The surface covered by the binder was a mostly helical patch of a bacterial methylated-DNA-[protein]-cysteine S-methyltransferase DNA binding domain-containing protein. It mixed aliphatic, polar and charged side chains and extended onto neighbouring loops. The binder was an 80-residue helical minibinder. Every structure and every effect on binding described here was predicted by computation, not measured.

Target sequence: MNDFFEQVYAIVGKIPYGKVVSYGEISWMLGRPRSAREVGRAMRFCPEKLPCHRVVRADGSITGDSHAEVRKILLENEGITFLPGGRVDMKTHRWSG

Starting binder sequence: QEEEIEKLIEEYEKELKKKFGKVDKKKIEKVFKLLKKQVEKYLEKGDEEPVRKLLRKIFKRLRKFFKKKQRKYLRKKRRQ

A model of the two together, with the target as the first chain:
């Protein structure tokens, strides 16, 4: 079991409804500010029971083709707003931990 | 109510596979698997009333996405 991955998932489980956090912000919360890529790796295996859709890129972009379309709608349903160009309004909806 | 929502999701998936399955059947199946699991989470939270509206929005966006992908696929096929 990768202990870092489990720490990432513990944080993901705490992200409130209607809030988002970036991969880099999760790495900072874990005391590992240079590990955003490793957080991204952990998110590839994010347990489906967790609110994995609430983790986005620092600029508010969401990747993943058709999966990204589903994630955007799920976030919109939670009251999250998007900027022109389709990026999450991170300033308004960022979770501070 | 949960069975009705699952049947609606299955009907949407069937429609997209019929129209766009030649383009990317596996991607359609994967995204609808994700959709089913996300809807289960919303139903557990008691957000049942907006679930049908949410599904319509998602389906409209998915149809638009796969229609765009289909146009690209057809252009490639005409060159061959």
């Amino acid at each position: 079991m990768n202990d870092f991955f489990e720490q990432v998932y513990a944080i993901v489980g705490k992200i409130p409804y209607g809030k988002v956090v970036s991969y880099g912000e999760i790495s900072w919360m874990l005391g590992r500010p240079r590990s955003a890529r490793e957080v991204g790796r952990a998110m590839r295996f994010c347990p489906e029971k967790l609110p994995c859709h609430r983790v986005v890129r620092a600029d508010g972009s969401i990747t993943g083709d058709s999966h990204a379309e589903v994630r955007k709608i799920l976030l919109e349903n939670e009251g999250i707003t998007f900027l022109p160009g389709g990026r999450v309004d991170m300033k308004t909806h960022r979770w501070s931990g | 109510q949960e069975e009705e929502i699952e049947k609606l999701i299955e009907e949407y998936e069937k429609e997209l596979k019929k129209k766009f399955g030649k383009v990317d059947k596996k991607k359609i199946e994967k995204v609808f698997k994700l959709l089913k699991k996300q809807v289960e989470k919303y139903l557990e939270k008691g957000d049942e009333e907006p679930v049908r509206k949410l599904l319509r929005k998602i389906f409209k966006r998915l149809r638009k996405f796969f229609k765009k992908k289909q146009r690209k696929y057809l252009r490639k096929k005409r060159r061959q």

Each candidate was made by mutating the best design so far and was compared with it. The first carried Y42→W in binder helix 1. The starting design could not be placed reliably on the target, so the tyrosine had no assignable partners. This candidate scored below the start and was dropped. Its placement was also uncertain, which left no contacts to explain the cost of the larger ring.

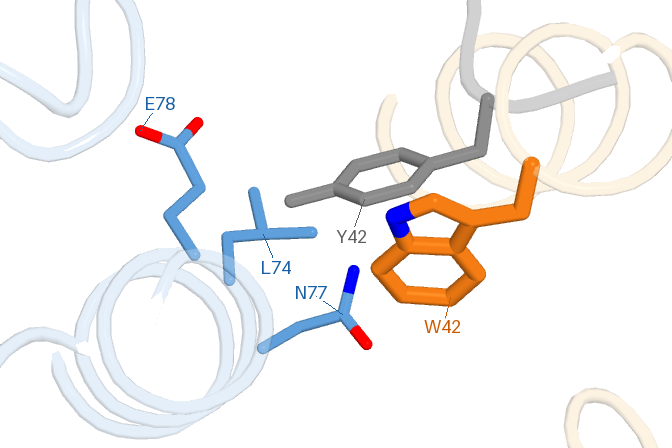
Binder mutation Y42→W, with the old side chain in gray, the new one in orange and target residues L74, N77 and E78 in blue. The close-ups each come from a single predicted structure, whose polar contacts are dashed; the text goes by what most predictions agree on, which may be fewer bonds.

K57→H exchanged a lysine in binder helix 2, likewise without defined partners, for a shorter and mostly neutral side chain. The result was a poorer predicted binder, and the starting design was retained. No dependable binding mode emerged, so the loss of reach or positive charge was only a possible cause.

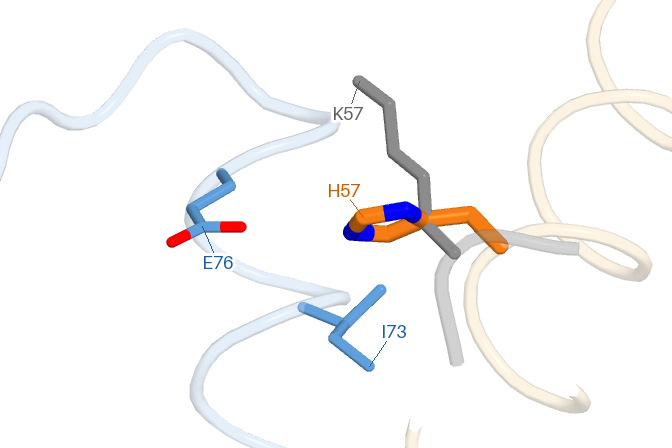
Binder mutation K57→H, shown with target residues I73 and E76.

K27→E reversed a charge in binder helix 1, where the lysine had no established contacts. This candidate scored above the start and became the best design so far. The binder now adopted a well-defined position, with E27 lying against target S66 and hydrogen bonding to both its backbone and its side chain. A carboxylate can accept hydrogen bonds from a backbone amide and a serine hydroxyl, which lysine cannot, and this probably helped to anchor the helix.

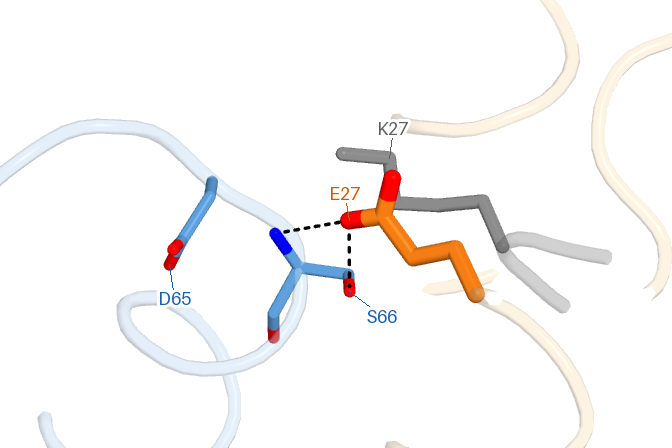
Binder mutation K27→E, shown with target residues D65 and S66.

In binder helix 2, F65→H replaced a phenylalanine that rested against target D65, S66 and E69. The candidate scored about level with the best design so far and was not adopted. Histidine kept the same neighbours and added a hydrogen bond to the backbone of target S66. The new polar interaction may have roughly offset the loss of a larger, more hydrophobic ring.

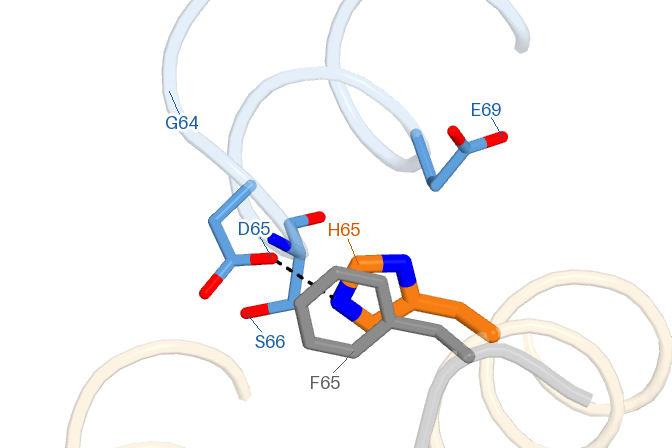
Binder mutation F65→H, shown with target residues G64, D65, S66 and E69.

L62→D put an aspartate in place of a helix 2 leucine that contacted target S66 and V70. This made a far poorer predicted binder, and the leucine stayed. The complex no longer had a reliable arrangement. Most likely, a short charged side chain could neither cover the target valine nor make up for the water it would shed on burial.

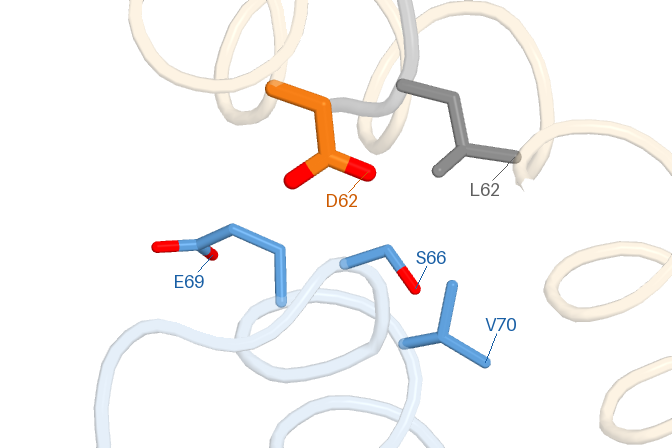
Binder mutation L62→D, shown with target residues S66, E69 and V70.

K57→R altered a binder lysine that now lay along target I73. The two designs scored about the same, so lysine was kept. Arginine preserved the contact with I73 and formed a salt bridge with target E76. Both long, cationic side chains appeared to suit the site, and the added ion pair may have been too exposed to water to contribute much.

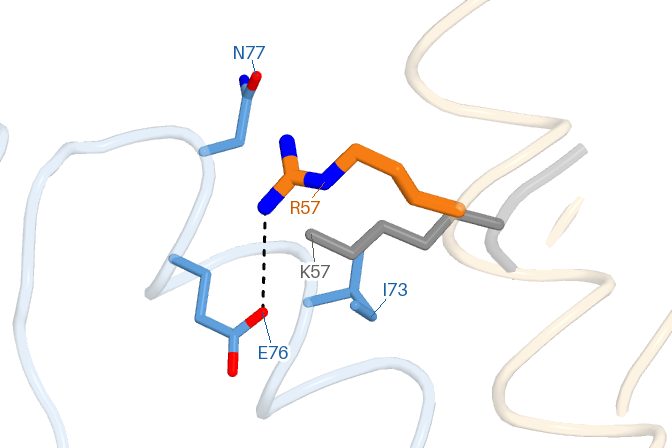
Binder mutation K57→R, shown with target residues I73, E76 and N77.

With K57→Y, the same lysine beside target I73 gave way to an aromatic residue. The candidate scored below the best design so far and was set aside. It could not be docked with confidence. A rigid, uncharged ring was plausibly a poor substitute for a flexible chain that could cross the isoleucine and still present a positive charge to an acidic neighbourhood.

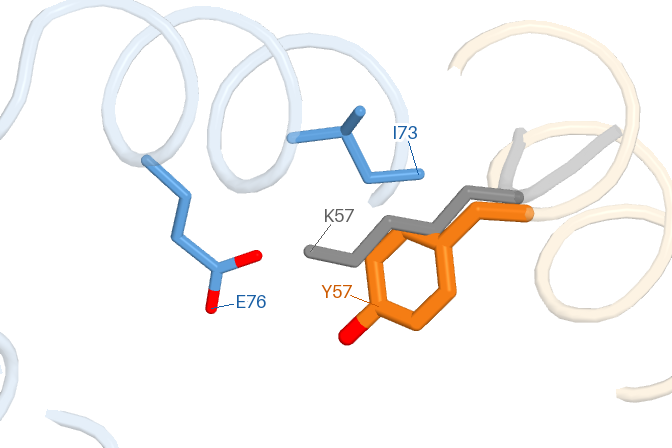
Binder mutation K57→Y, shown with target residues I73 and E76.

F65→V removed the binder ring that spanned target D65, S66 and E69. The valine variant was a poorer predicted binder and was not carried forward. Its position on the target was unresolved. Since histidine had been tolerated here, the site seemed to need the reach or flat face of a ring more than hydrophobicity alone.

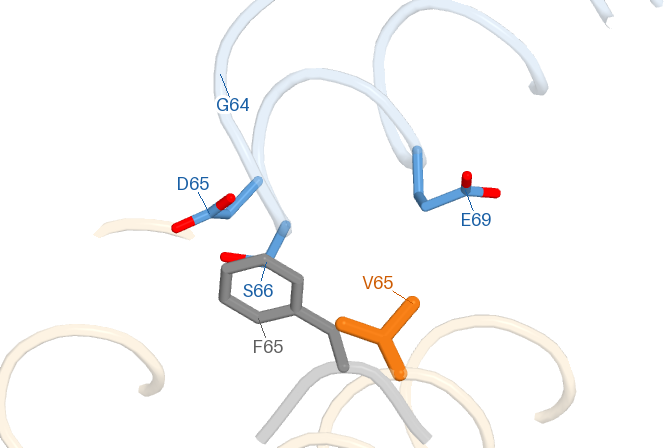
Binder mutation F65→V, shown with target residues G64, D65, S66 and E69.

K57→E reversed the charge of the binder side chain that touched target I73. It scored below the lysine version, which was retained. No trustworthy complex was obtained, but repulsion from target E76, which arginine had reached from this position, was a reasonable explanation. Repulsion could not account for the histidine and tyrosine results, however, and the series as a whole suggested a preference for a long, positive side chain.

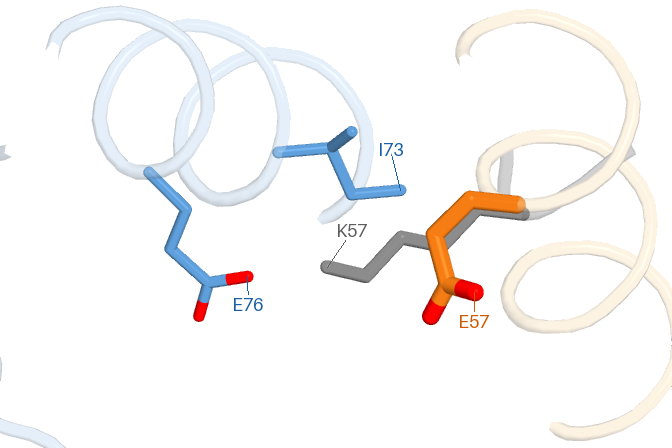
Binder mutation K57→E, shown with target residues I73 and E76.

L34→Y enlarged a residue in binder helix 1 that sat against target H67 and V70. This candidate was a far better predicted binder, and the mutation joined K27→E in the best design so far. Tyrosine kept the leucine's partners and also reached target R71. On binder helix 2, I58 gained contact with target V70, and R61 with target E69. The larger ring probably filled the space along the target helix more completely and may have helped both binder helices to settle against it.

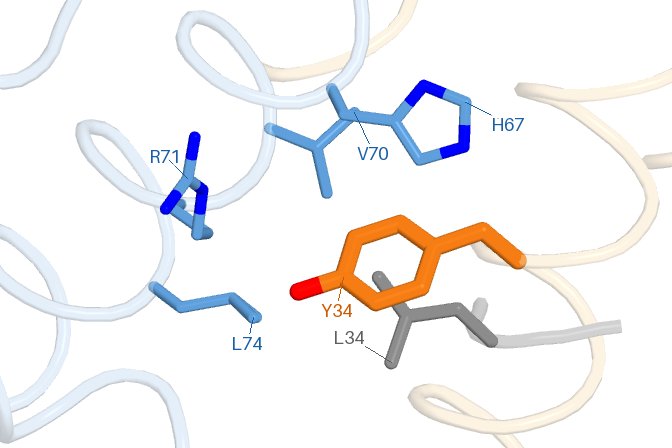
Binder mutation L34→Y, shown with target residues H67, V70, R71 and L74.

Y42→F deleted the hydroxyl from a helix 1 tyrosine that leaned on target L74. Predicted binding was essentially unchanged, and tyrosine remained. Phenylalanine also met L74, suggesting that the ring supplied the useful contact and that the hydroxyl mattered little.

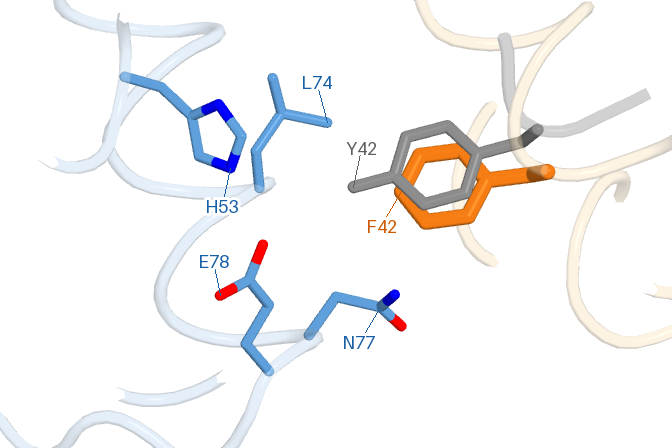
Binder mutation Y42→F, shown with target residues H53, L74, N77 and E78.

The next candidate combined E27→W and F65→H. Binder E27 had been hydrogen bonded to the backbone and side chain of target S66, while binder F65 had covered target D65, S66 and E69. The pair scored far below the best design so far and was discarded. Tryptophan touched D65 and S66 without those hydrogen bonds, and histidine met only E69. Contacts also disappeared between binder V31 and target H67, binder I58 and target V70, and binder L62 and target S66. Loss of the glutamate anchor was the likelier cause, because F65→H alone had been neutral in an earlier design, but neither mutation was isolated in this one.

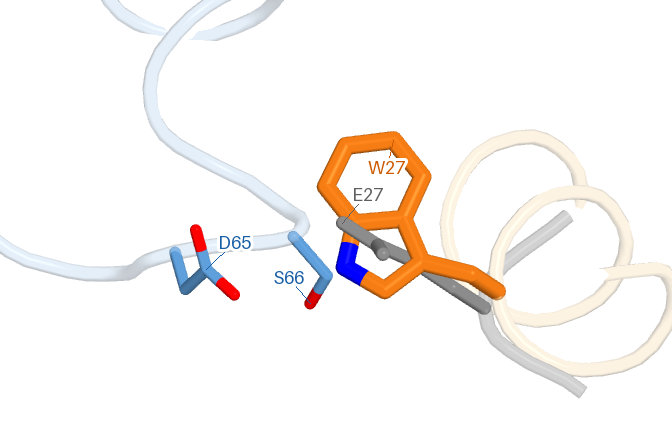
Binder mutation E27→W, shown with target residues D65 and S66.

L35→V shortened a helix 1 leucine that only grazed target V70. The outcome was a better predicted binder, which became the best design so far. Although smaller, valine made fuller contact with V70. Its branching close to the backbone may have fitted this spot more neatly or allowed the helices to approach more closely.

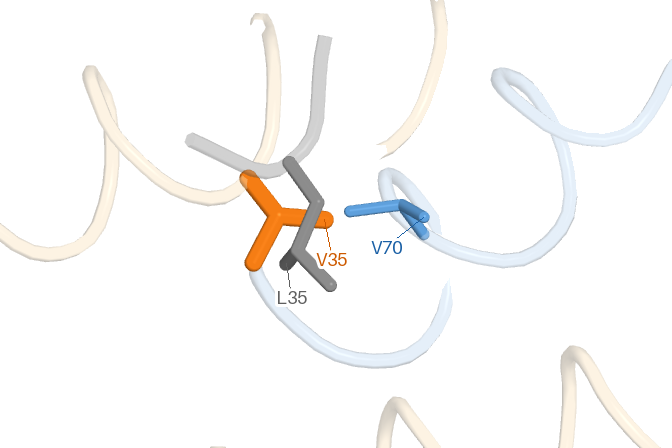
Binder mutation L35→V, shown with target residue V70.

R61→Y replaced a helix 2 arginine that lay across target E69 and I73 and formed a salt bridge with E69. The candidate scored below the best design so far, and arginine was kept. Tyrosine retained only the contact with I73. Binder K57 gained a salt bridge with target E76, but this apparently did not compensate for the packing and charge pairing lost at E69.

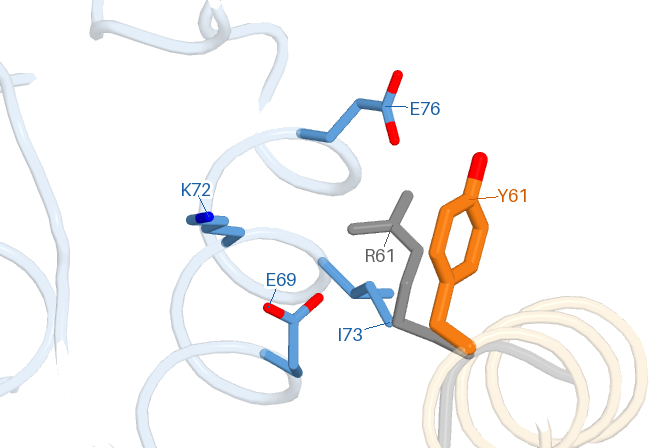
Binder mutation R61→Y, shown with target residues E69, K72, I73 and E76.

L54→V and K57→W were introduced together in binder helix 2, where the leucine had touched target N77 and the lysine target I73. The double mutant was a poorer predicted binder, and neither change was retained. Valine still reached N77, and tryptophan contacted both I73 and N77, so the contacts alone did not explain the decline. It was consistent with the earlier costs of removing the positive charge at position 57, although valine's smaller size and lower helix propensity could also have contributed.

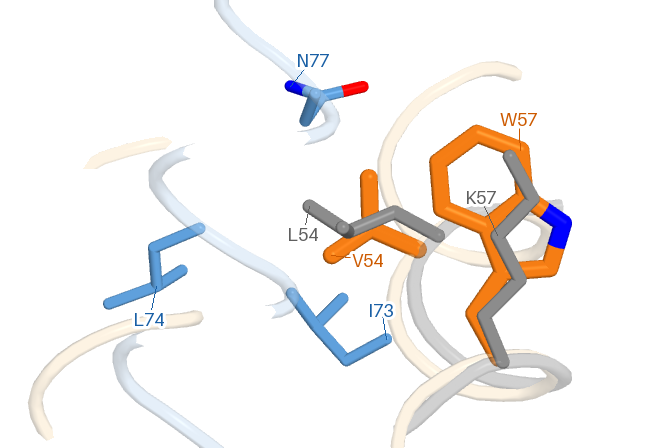
Binder mutations L54→V and K57→W, shown with target residues I73, L74 and N77.

Another candidate paired K22→R with F65→H. Binder K22, in helix 1, had no persistent contact with the target, whereas binder F65 rested on target D65, S66 and E69. This combination scored above the best design so far, and both mutations were carried forward. Arginine likewise found no steady partner, while histidine kept the phenylalanine's contacts and hydrogen bonded to target D65. That aspartate also gained a salt bridge with binder K69 and contact with binder E27, although binder Y34 lost a contact with target L74. Improved polar pairing around D65 was a plausible reason for the gain. However, F65→H alone had earlier made no clear difference and K22→R was never tested alone, so neither could be given the credit.

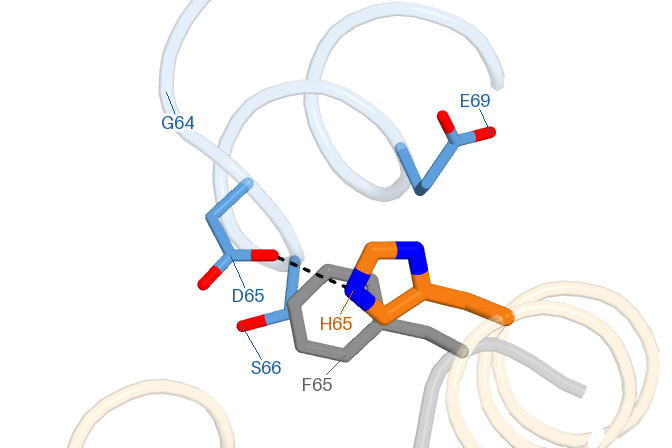
Binder mutation F65→H, shown with target residues G64, D65, S66 and E69.

R61→Y was then applied to the updated design, in which the binder arginine contacted target E69 and I73 and formed salt bridges with both E69 and E76. Here it produced a far poorer predicted binder and was rejected. Tyrosine lay against E69 and I73 but could not replace the ion pairs. Binder E27 also lost its hydrogen bond to the backbone of target S66 and drew away from the like-charged target D65. Binder Y34 regained target L74, and binder Y42 hydrogen bonded to target E78. The penalty may have exceeded the earlier one because arginine now linked both glutamates, and because its removal disturbed the anchor at S66.

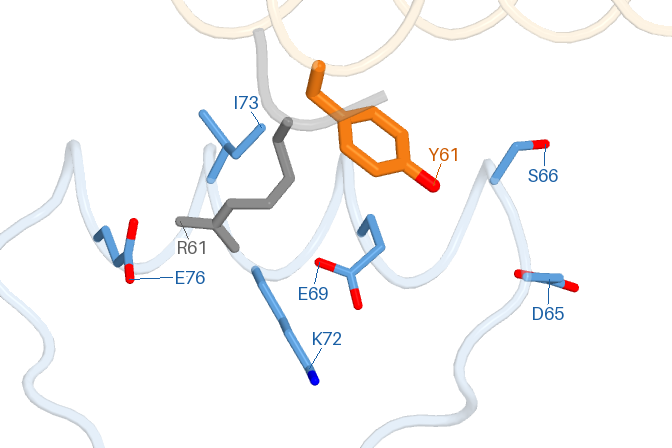
Binder mutation R61→Y, shown with target residues D65, S66, E69, K72, I73 and E76.

K37→A truncated a helix 1 lysine that lay against the target loop residue E48 and formed a salt bridge with it. The candidate scored neither clearly above nor below the best design so far, and lysine was retained. Alanine scarcely reached E48, and target D65 lost its hydrogen bond to binder H65 and its salt bridge with binder K69. These polar links, probably exposed to solvent, seemed to contribute little overall, which also argued for caution in attributing the earlier gain to D65.

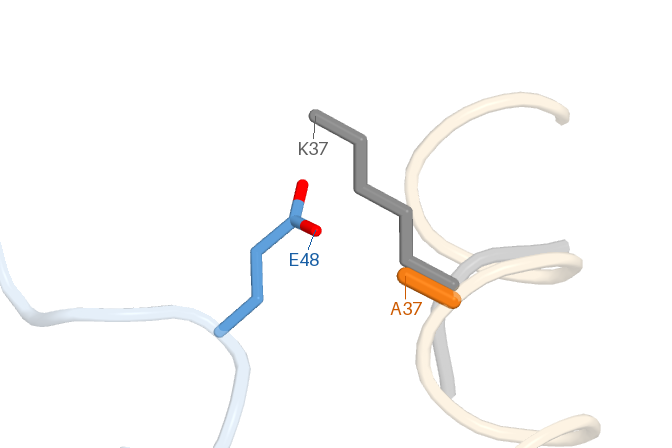
Binder mutation K37→A, shown with target residue E48.

The best design overall carried K22→R, K27→E, L34→Y, L35→V and F65→H. It was a far better predicted binder than the starting design and had a confidently modelled interface.

Final binder sequence: QEEEIEKLIEEYEKELKKKFGRVDKKEIEKVFKYVKKQVEKYLEKGDEEPVRKLLRKIFKRLRKHFKKKQRKYLRKKRRQ

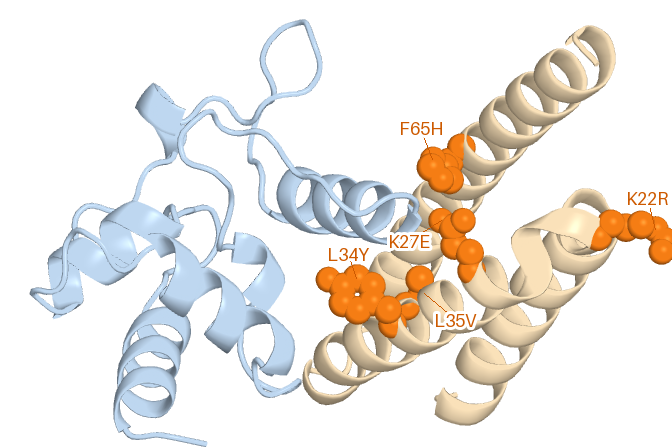
The whole final complex, with the target in pale blue, the binder in pale orange and the side chains that differ from the start as orange spheres.

Taken together, the predictions favored a pair of helices that covered the hydrophobic strip of target V70, I73 and L74 and matched its polar, largely acidic border. On binder helix 1, they favored a hydrogen-bond acceptor such as glutamate at position 27 for target S66, tyrosine at 34 against target H67, V70 and R71, and a compact valine at 35 against V70. On binder helix 2, aliphatic residues at 54, 58 and 62 completed the hydrophobic cover. Arginine was preferred at binder position 61, where it paired with target E69 and E76, as were lysine or arginine at 57 over target I73 and a histidine or phenylalanine ring at 65 beside target D65 and S66. The binder's salt bridge at 37 and hydroxyl at 42 appeared dispensable. The predictions disfavored an acidic residue at binder position 57 or 62, neutral rings in place of the positive charges at 57 and 61, and valine at 65. With less certainty, they also disfavored tryptophan at 27, tried only alongside another mutation, and at 42, tried only before the binder had a defined position.